The target is elongation factor Ts, which helps elongation factor Tu exchange GDP for GTP during protein synthesis. Its sequence, possibly just one domain, is: MKDLDKIKMLRESTSLGISDCKNALKESDGDFSKALELLKKKGISVMEKKKGRTASQGLIEAYIHFGGNLGAMVEVNCETDFVAKTEVFKRFVKDLAMHVAAASPKYLDKNEIKEDELKNVSDADEYIKETCLLKQAFVKDNSRTIEDYLHEVVSQTGENVVIKRFVRYSLGE

The site combines helical residues, a few strand positions and several loops. The binder is a nanobody, numbered sequentially along its chain rather than by an antibody scheme, and it starts as: QVQLVESGGGLVQAGGSLRLSCAASGFTNRPAIMAWYRQAPGKEREWVAAIIVVHGRTKYADSVKGRFTISRDNAKNTVYLQMNSLKPEDTAVYYCYVFTGDDYWGQGTQVTVSA

This is the structural model for those sequences.
């Protein structure tokens, strides 16, 4: 009874298959938080398996914040124009542009941070979460990171999906 | 339900100071941007100052740099605007603004700066 509800919530949170969610919950002795963490690692493995596929289709989207004082533009690639036209993909790209404008990331991921920059911060883990797009909590749903959201899109579309680049402008910078 | 409660507006002589407050509550997600806007009679609403919450950095319109200070009480989601060296040109309705992926506006508070 409760396990069925947990499985449904795990599927909704991770977009992984029902068998994977059942196995993760079983492996975690019914602990939802542990099962969710195992499934996030599995979603990373699925994404890694699709990594390297050519992704030359996609969408460019812009977001201008109210009053025109902040804006962002993002490019997200996928493998086919079919996926580029899906509501799942379009929504992700639109959400990503708005998120970049609002959350001011410096880098896509932690591998772009120079080693000496990390040595100069008091809390490297916090700095990564503040500055790296993939590690930021999504502004409209703080329960997941942008990386979590990206993994959901990869799972739902079955294609390699890549955040190619982003820019952010703030008036007077 | 989201609530923005503004206070601190009023009439002040040129050169004087005011401190605006905005208590923000009822948000499910952490505010991403907290800001002040203003609208003078016959003009469009314009940005004055903002905090990008993820790193706490502040930004100011050129017209208020050095005179206004935006600040935030992290524990209470309260944002302040300290306005010093006020000029008649600063006369406007001042609006508190919060962004969480959705836009939220206060009702506005009148600031009038007499010559």
């Amino acid at each position: 009874m409760k396990d069925l509800d947990k499985i449904k919530m795990l599927r909704e949170s991770t977009s992984l298959g029902i068998s994977d969610c059942k196995n993760a919950l079983k492996e975690s002795d019914g602990d939802f938080s542990k099962a969710l963490e195992l499934l996030k690692k599995k979603g990373i493995s699925v994404m890694e398996k699709k990594k390297g596929r050519t992704a030359s289709q996609g969408l460019i989207e812009a977001y201008i914040h109210f009053g025109g004082n902040l804006g962002a533009m993002v490019e997200v690639n996928c493998e086919t124009d079919f996926v580029a036209k899906t509501e799942v993909f379009k929504r992700f790209v639109k959400d990503l542009a708005m998120h970049v404008a609002a959350a001011s990331p410096k880098y896509l991921d932690k591998n772009e941070i120079k080693e000496d920059e990390l040595k100069n911060v008091s809390d490297a883990d916090e700095y990564i979460k503040e500055t790296c797009l993939l590690k930021q909590a999504f502004v409209k749903d703080n329960s997941r990171t942008i990386e979590d959201y990206l993994h959901e899109v990869v799972s739902q579309t079955g294609e390699n999906v890549v955040i190619k680049r982003f820019v952010r402008y703030s008036l007077g910078e | 339900q989201v609530q923005l409660v503004e206070s601190g507006g009023g009439l002040v002589q040129a050169g004087g100071s005011l401190r605006l407050s905005c208590a923000a509550s009822g948000f499910t997600n952490r505010p991403a941007i907290m800001a002040w806007y203003r609208q003078a009679p016959g003009k469009e609403r314009e940005w004055v100052a903002a905090i990008i919450v993820v790193h706490g950095r502040t930004k100011y319109a050129d017209s208020v740099k050095g005179r206004f200070t935006i600040s935030r009480d992290n524990a209470k989601n309260t944002v302040y605007l300290q306005m010093n060296s006020l000029k008649p040109e600063d006369t406007a309705v001042y609006y508190c603004y919060v962004f969480t992926g959705d836009d939220y506006w206060g009702q506005g508070t009148q600031v009038t700066v007499s010559a």

Every structure here is computed, and every change in binding is a prediction rather than a measurement. Each step edits the incumbent, the best design so far.

Q: Do N29S and I33F leave the binder's predicted affinity intact?

A: No, it drops sharply. In CDR1, N29 hydrogen-bonds to the backbone of target K140 and N142, while I33 rests on target H65 and A102. Serine may fall short and phenylalanine may crowd, but the variant has no reliable pose to check.

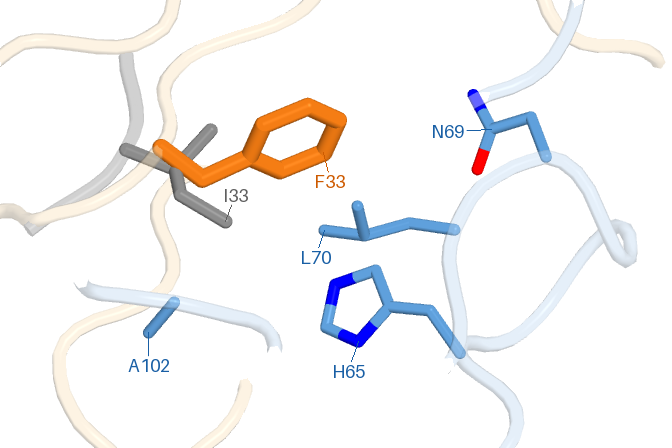
I33F beside target H65, N69, L70 and A102, with the old side chain gray, the new one orange and target residues blue. Only one of the repeated predictions is pictured each time, with dashes for its possible hydrogen bonds; some don't hold up in repeat predictions, and the text doesn't count them.

Q: Do I52Y and V54Y weaken or strengthen the modelled grip?

A: They strengthen it, and both enter the incumbent. In CDR2, V54 touches target A103 and E130. Y54 lies against target H99, A103, Q136 and V139 and hydrogen-bonds to the A137 backbone. Position 52 only grazes the target either way, so Y54 is the likelier contributor, though the edits are not separated.

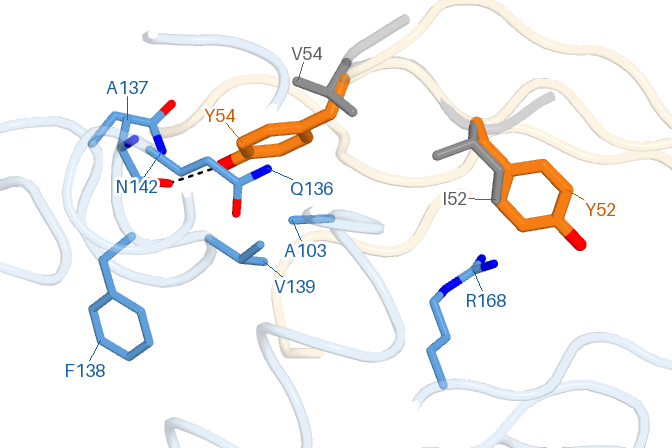
V54Y and I52Y near target A103, Q136, A137, V139 and R168.

Q: With N29Y and Y54L, is predicted binding stronger or weaker?

A: Much weaker. Y29 trades two backbone hydrogen bonds for one to target D141, and L54 keeps only target Q136. Binder H55 gains a bond to the target's A103 backbone, apparently too little compensation.

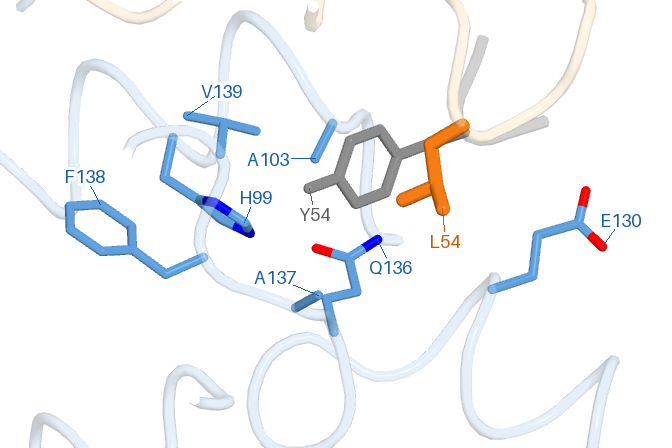
Y54L with target H99, A103, Q136, A137 and V139.

Q: Are Y54N and G101I expected to make the binder less effective?

A: Yes, far less, and its placement becomes uncertain. Asparagine lacks the ring that Y54 spreads over the target. In CDR3, G101 skims target M98, V139 and K140, where isoleucine might not fit.

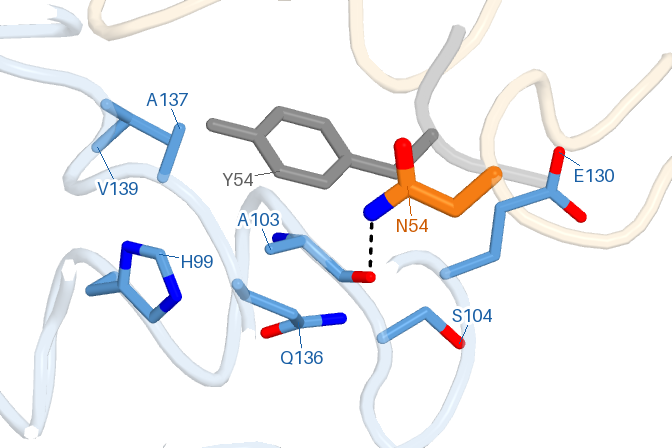
Y54N among target H99, A103, Q136, A137 and V139.

Q: Suppose we swap in N29G and Y97F. Is that a predicted upgrade?

A: No, a steep downgrade, with no trustworthy pose. Glycine removes the amide that holds the target's K140 to N142 loop, and phenylalanine removes the hydroxyl with which Y97, in CDR3, bonds to target H65. Either loss could matter.

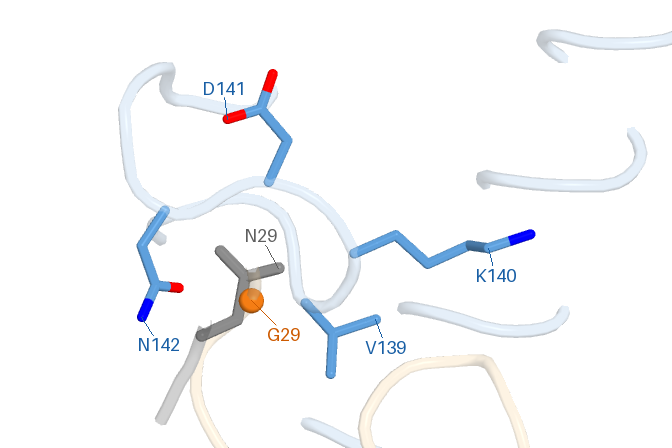
N29G beside target V139, K140, D141 and N142.

Q: Does computed affinity survive I33W and Y97E?

A: No, it falls a long way. W33 adds target L70 to the old contacts, and E97 still bonds to target H65. However, binder A32 leaves target V139 and binder Y54 leaves target H99, suggesting that the new residues disturb the wider fit.

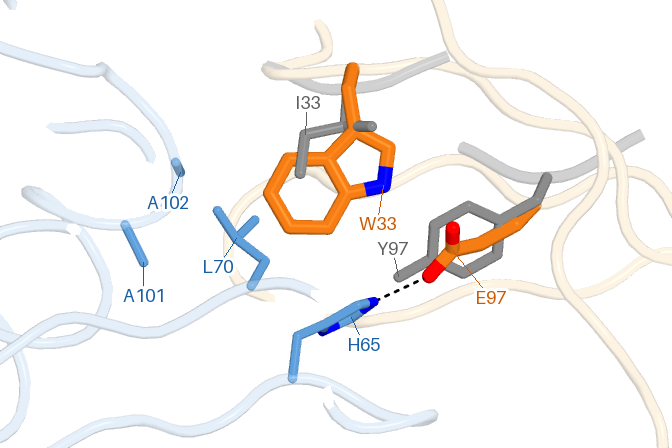
I33W and Y97E near target H65, L70 and A102.

Q: Would you expect Y54F and Y97F to loosen or tighten the grip?

A: They loosen it greatly in the model. F54 loses target H99 and the bond to the A137 backbone. F97 packs against target H65 and F66 but cannot hydrogen-bond. Binder I33 and K59 gain contacts, while W105 loses one. Rings alone seem insufficient: at least one of these hydroxyls probably matters.

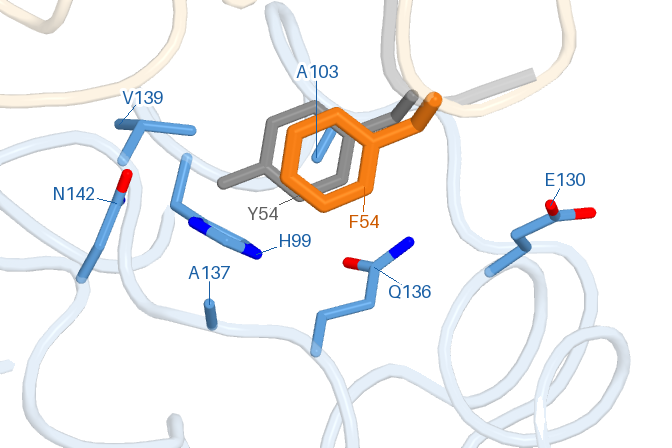
Y54F with target H99, A103, Q136, A137 and V139.

Q: Pick the word for predicted binding with Y52N and Y54V: stronger or weaker?

A: Weaker. N52 finds a hydrogen bond to the backbone of target A102, but V54 retreats to target A103 and E130. The new bond seems not to repay the lost tyrosine contacts.

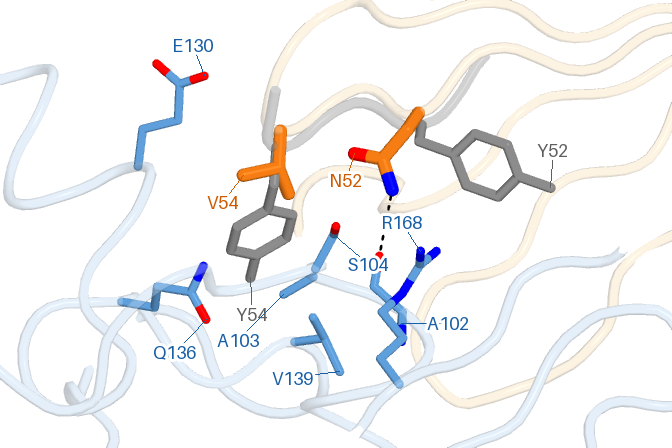
Y54V and Y52N near target A102, A103, E130, Q136 and V139.

Q: Do I33V and H55Q render the modelled binder less effective?

A: Yes. The shorter V33 keeps target A102 but loses H65. In CDR2, Q55 replaces a bond to target S104 with bonds to the backbone of target A103, S104 and E130, and binder Y52 settles on target L70. Extra hydrogen bonds do not guarantee a gain; the lost packing may outweigh them.

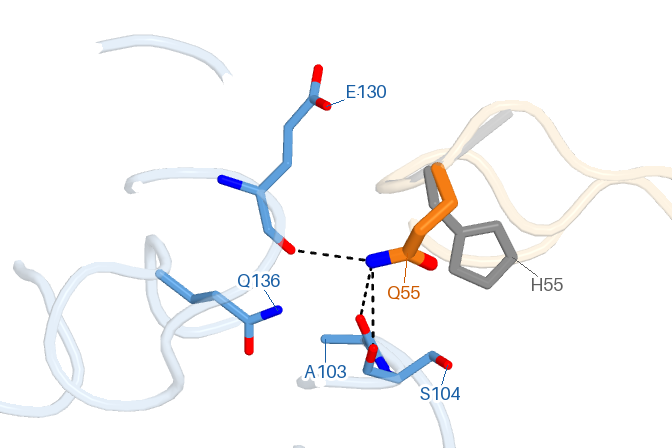
H55Q beside target A103, S104 and E130.

Q: Would Y54V with F99L be an upgrade for predicted binding?

A: No, a large downgrade, and no convincing complex emerges. In CDR3, F99 sits against target H65, M98 and A102. Shrinking it along with Y54 removes two broad rings, plausibly leaving too little packing.

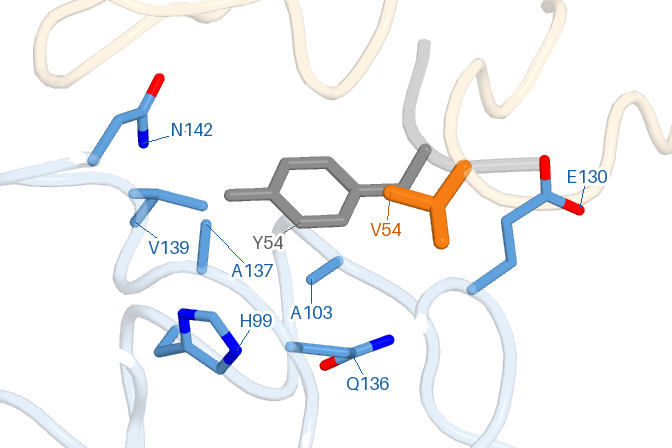
Y54V among target H99, A103, E130, Q136 and V139.

Q: Do Y54R and F99Y preserve the expected affinity?

A: No, it plunges, and the new contacts cannot be determined. Arginine brings charge and flexibility where a ring lay, while Y99 brings a hydroxyl toward a largely nonpolar patch. Either might be unwelcome.

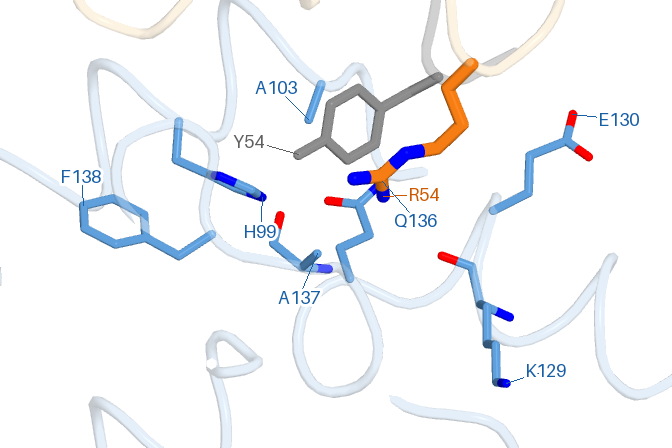
Y54R, laid onto the earlier design's pose, near target H99, A103, E130 and Q136.

Q: What do H55N and D103M do to the computed grip, weaken it or strengthen it?

A: They strengthen it, and both are carried forward. N55 gives up the bond to target S104 and touches target E130. In CDR3, D103 hardly reaches target H65, whereas M103 packs against target F66. A flexible hydrophobic chain suits an aromatic neighbour, which may explain the gain, although N55 could contribute.

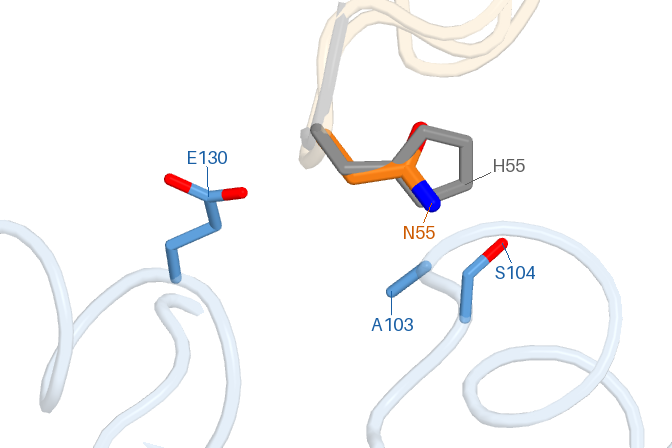
H55N beside target A103, S104 and E130.

Q: Stronger or weaker: how is the F99I and M103L variant predicted to bind?

A: Far weaker, without a dependable pose. Both positions stay hydrophobic, but branched chains may not reproduce the fit of F99 on target H65, M98 and A102, or of M103 on target F66.

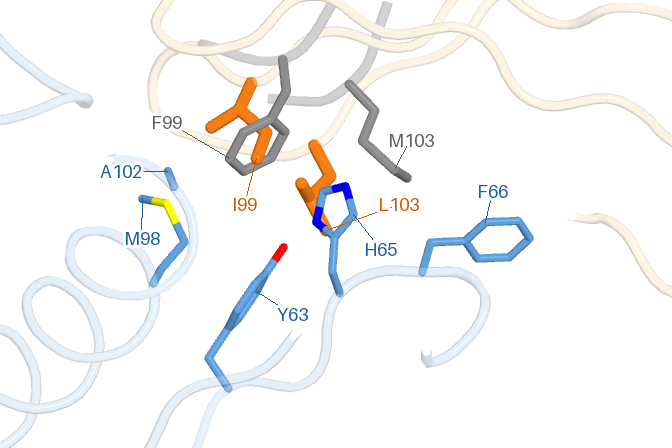
F99I and M103L near target H65, F66, M98 and A102.

Q: Do N29D and K59R reduce the binder's predicted effectiveness?

A: Yes, severely. Aspartate lacks the amide's hydrogen-bond donor, and D29 loses the backbone bonds to target K140 and N142. In CDR2, R59 forms a salt bridge with target E173 but drops lysine's bonds to target S170 and L171. Binder Y54 also slips off target H99.

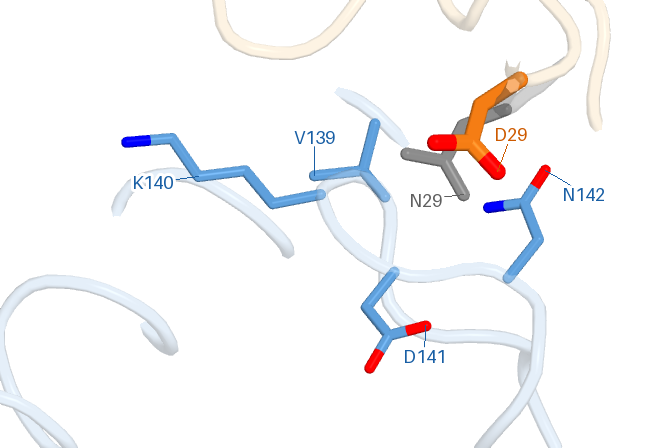
N29D beside target K140, D141 and N142.

Q: Suppose we restore two starting residues with Y54V and M103D. Is that an upgrade in the model?

A: No, a major downgrade. V54 again reaches only target A103 and E130, and D103 loses target F66. This fits the idea that Y54, M103 or both underlie the earlier gains.

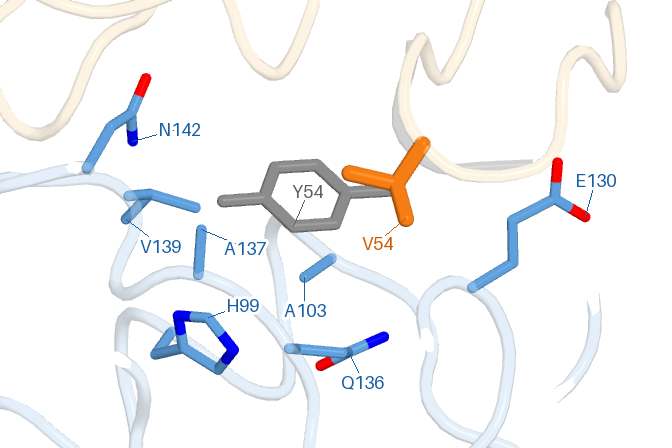
Y54V with target A103, E130, Q136, A137 and V139.

Q: Do V53T and K59P leave predicted affinity intact?

A: It actually increases, and both join the incumbent. Position 53, in CDR2, makes no lasting target contact either way. P59 gives up lysine's hydrogen bonds and lies against target G172 and E173. In the binder's framework, Y37 gains a bond to the backbone of target F66, and W47 packs on target N69 and L171. Compact proline may let the framework settle closer, though T53 could help indirectly.

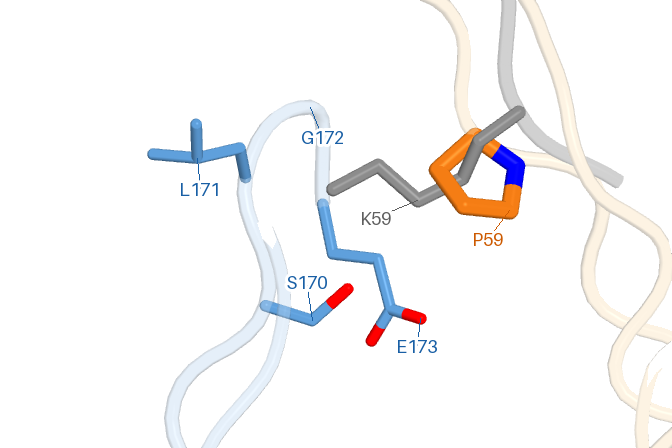
K59P beside target S170, L171, G172 and E173.

Q: Do N55T and Y97K weaken or strengthen the predicted hold?

A: They weaken it greatly. Position 55 remains peripheral. K97 still bonds to target H65 but no longer packs against it, while binder Y37 loses its packing on target F66 and binder P59 leaves target G172. As with glutamate, the bond without the ring seems insufficient.

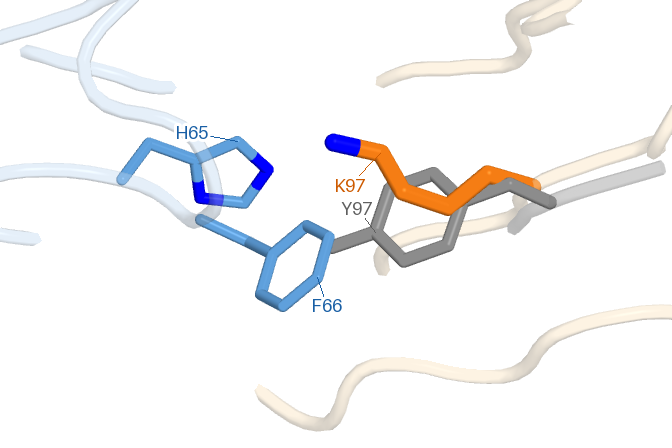
Y97K near target H65 and F66.

The best design overall carries I52Y, V53T, V54Y, H55N, K59P and D103M. It is predicted to bind far better than the start, with a confidently modelled interface: QVQLVESGGGLVQAGGSLRLSCAASGFTNRPAIMAWYRQAPGKEREWVAAIYTYNGRTPYADSVKGRFTISRDNAKNTVYLQMNSLKPEDTAVYYCYVFTGDMYWGQGTQVTVSA

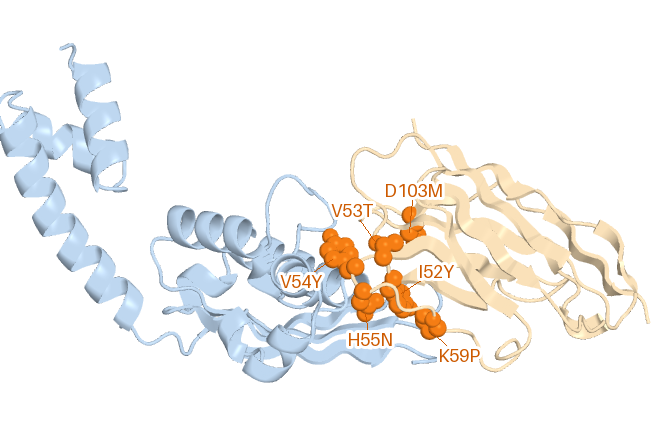
The final complex, with the target pale blue, the binder pale orange and side chains that differ from the start as orange spheres.

What does this target want? Since the edits come in pairs, single-position preferences remain inferences. The predictions favor tyrosines that both pack and hydrogen-bond: binder Y54 across target H99, A103, Q136 and V139 with a bond to A137, and binder Y97 on target H65. Binder Y52 ends up similarly placed, packing on target L70 and E173 and bonding to S170.

They also favor closely fitted hydrophobic groups: binder I33 and F99 against target H65 and A102, and binder M103, with framework Y37 and W105, around target F66. At the edges, they favor the neutral amide of binder N29 against the target's K140 to N142 backbone, and compact P59 against target G172 and E173.

The changes to avoid, on these predictions, are replacing N29, Y54, Y97 or F99, even conservatively, resizing I33, and giving up well-fitted packing for an extra hydrogen bond.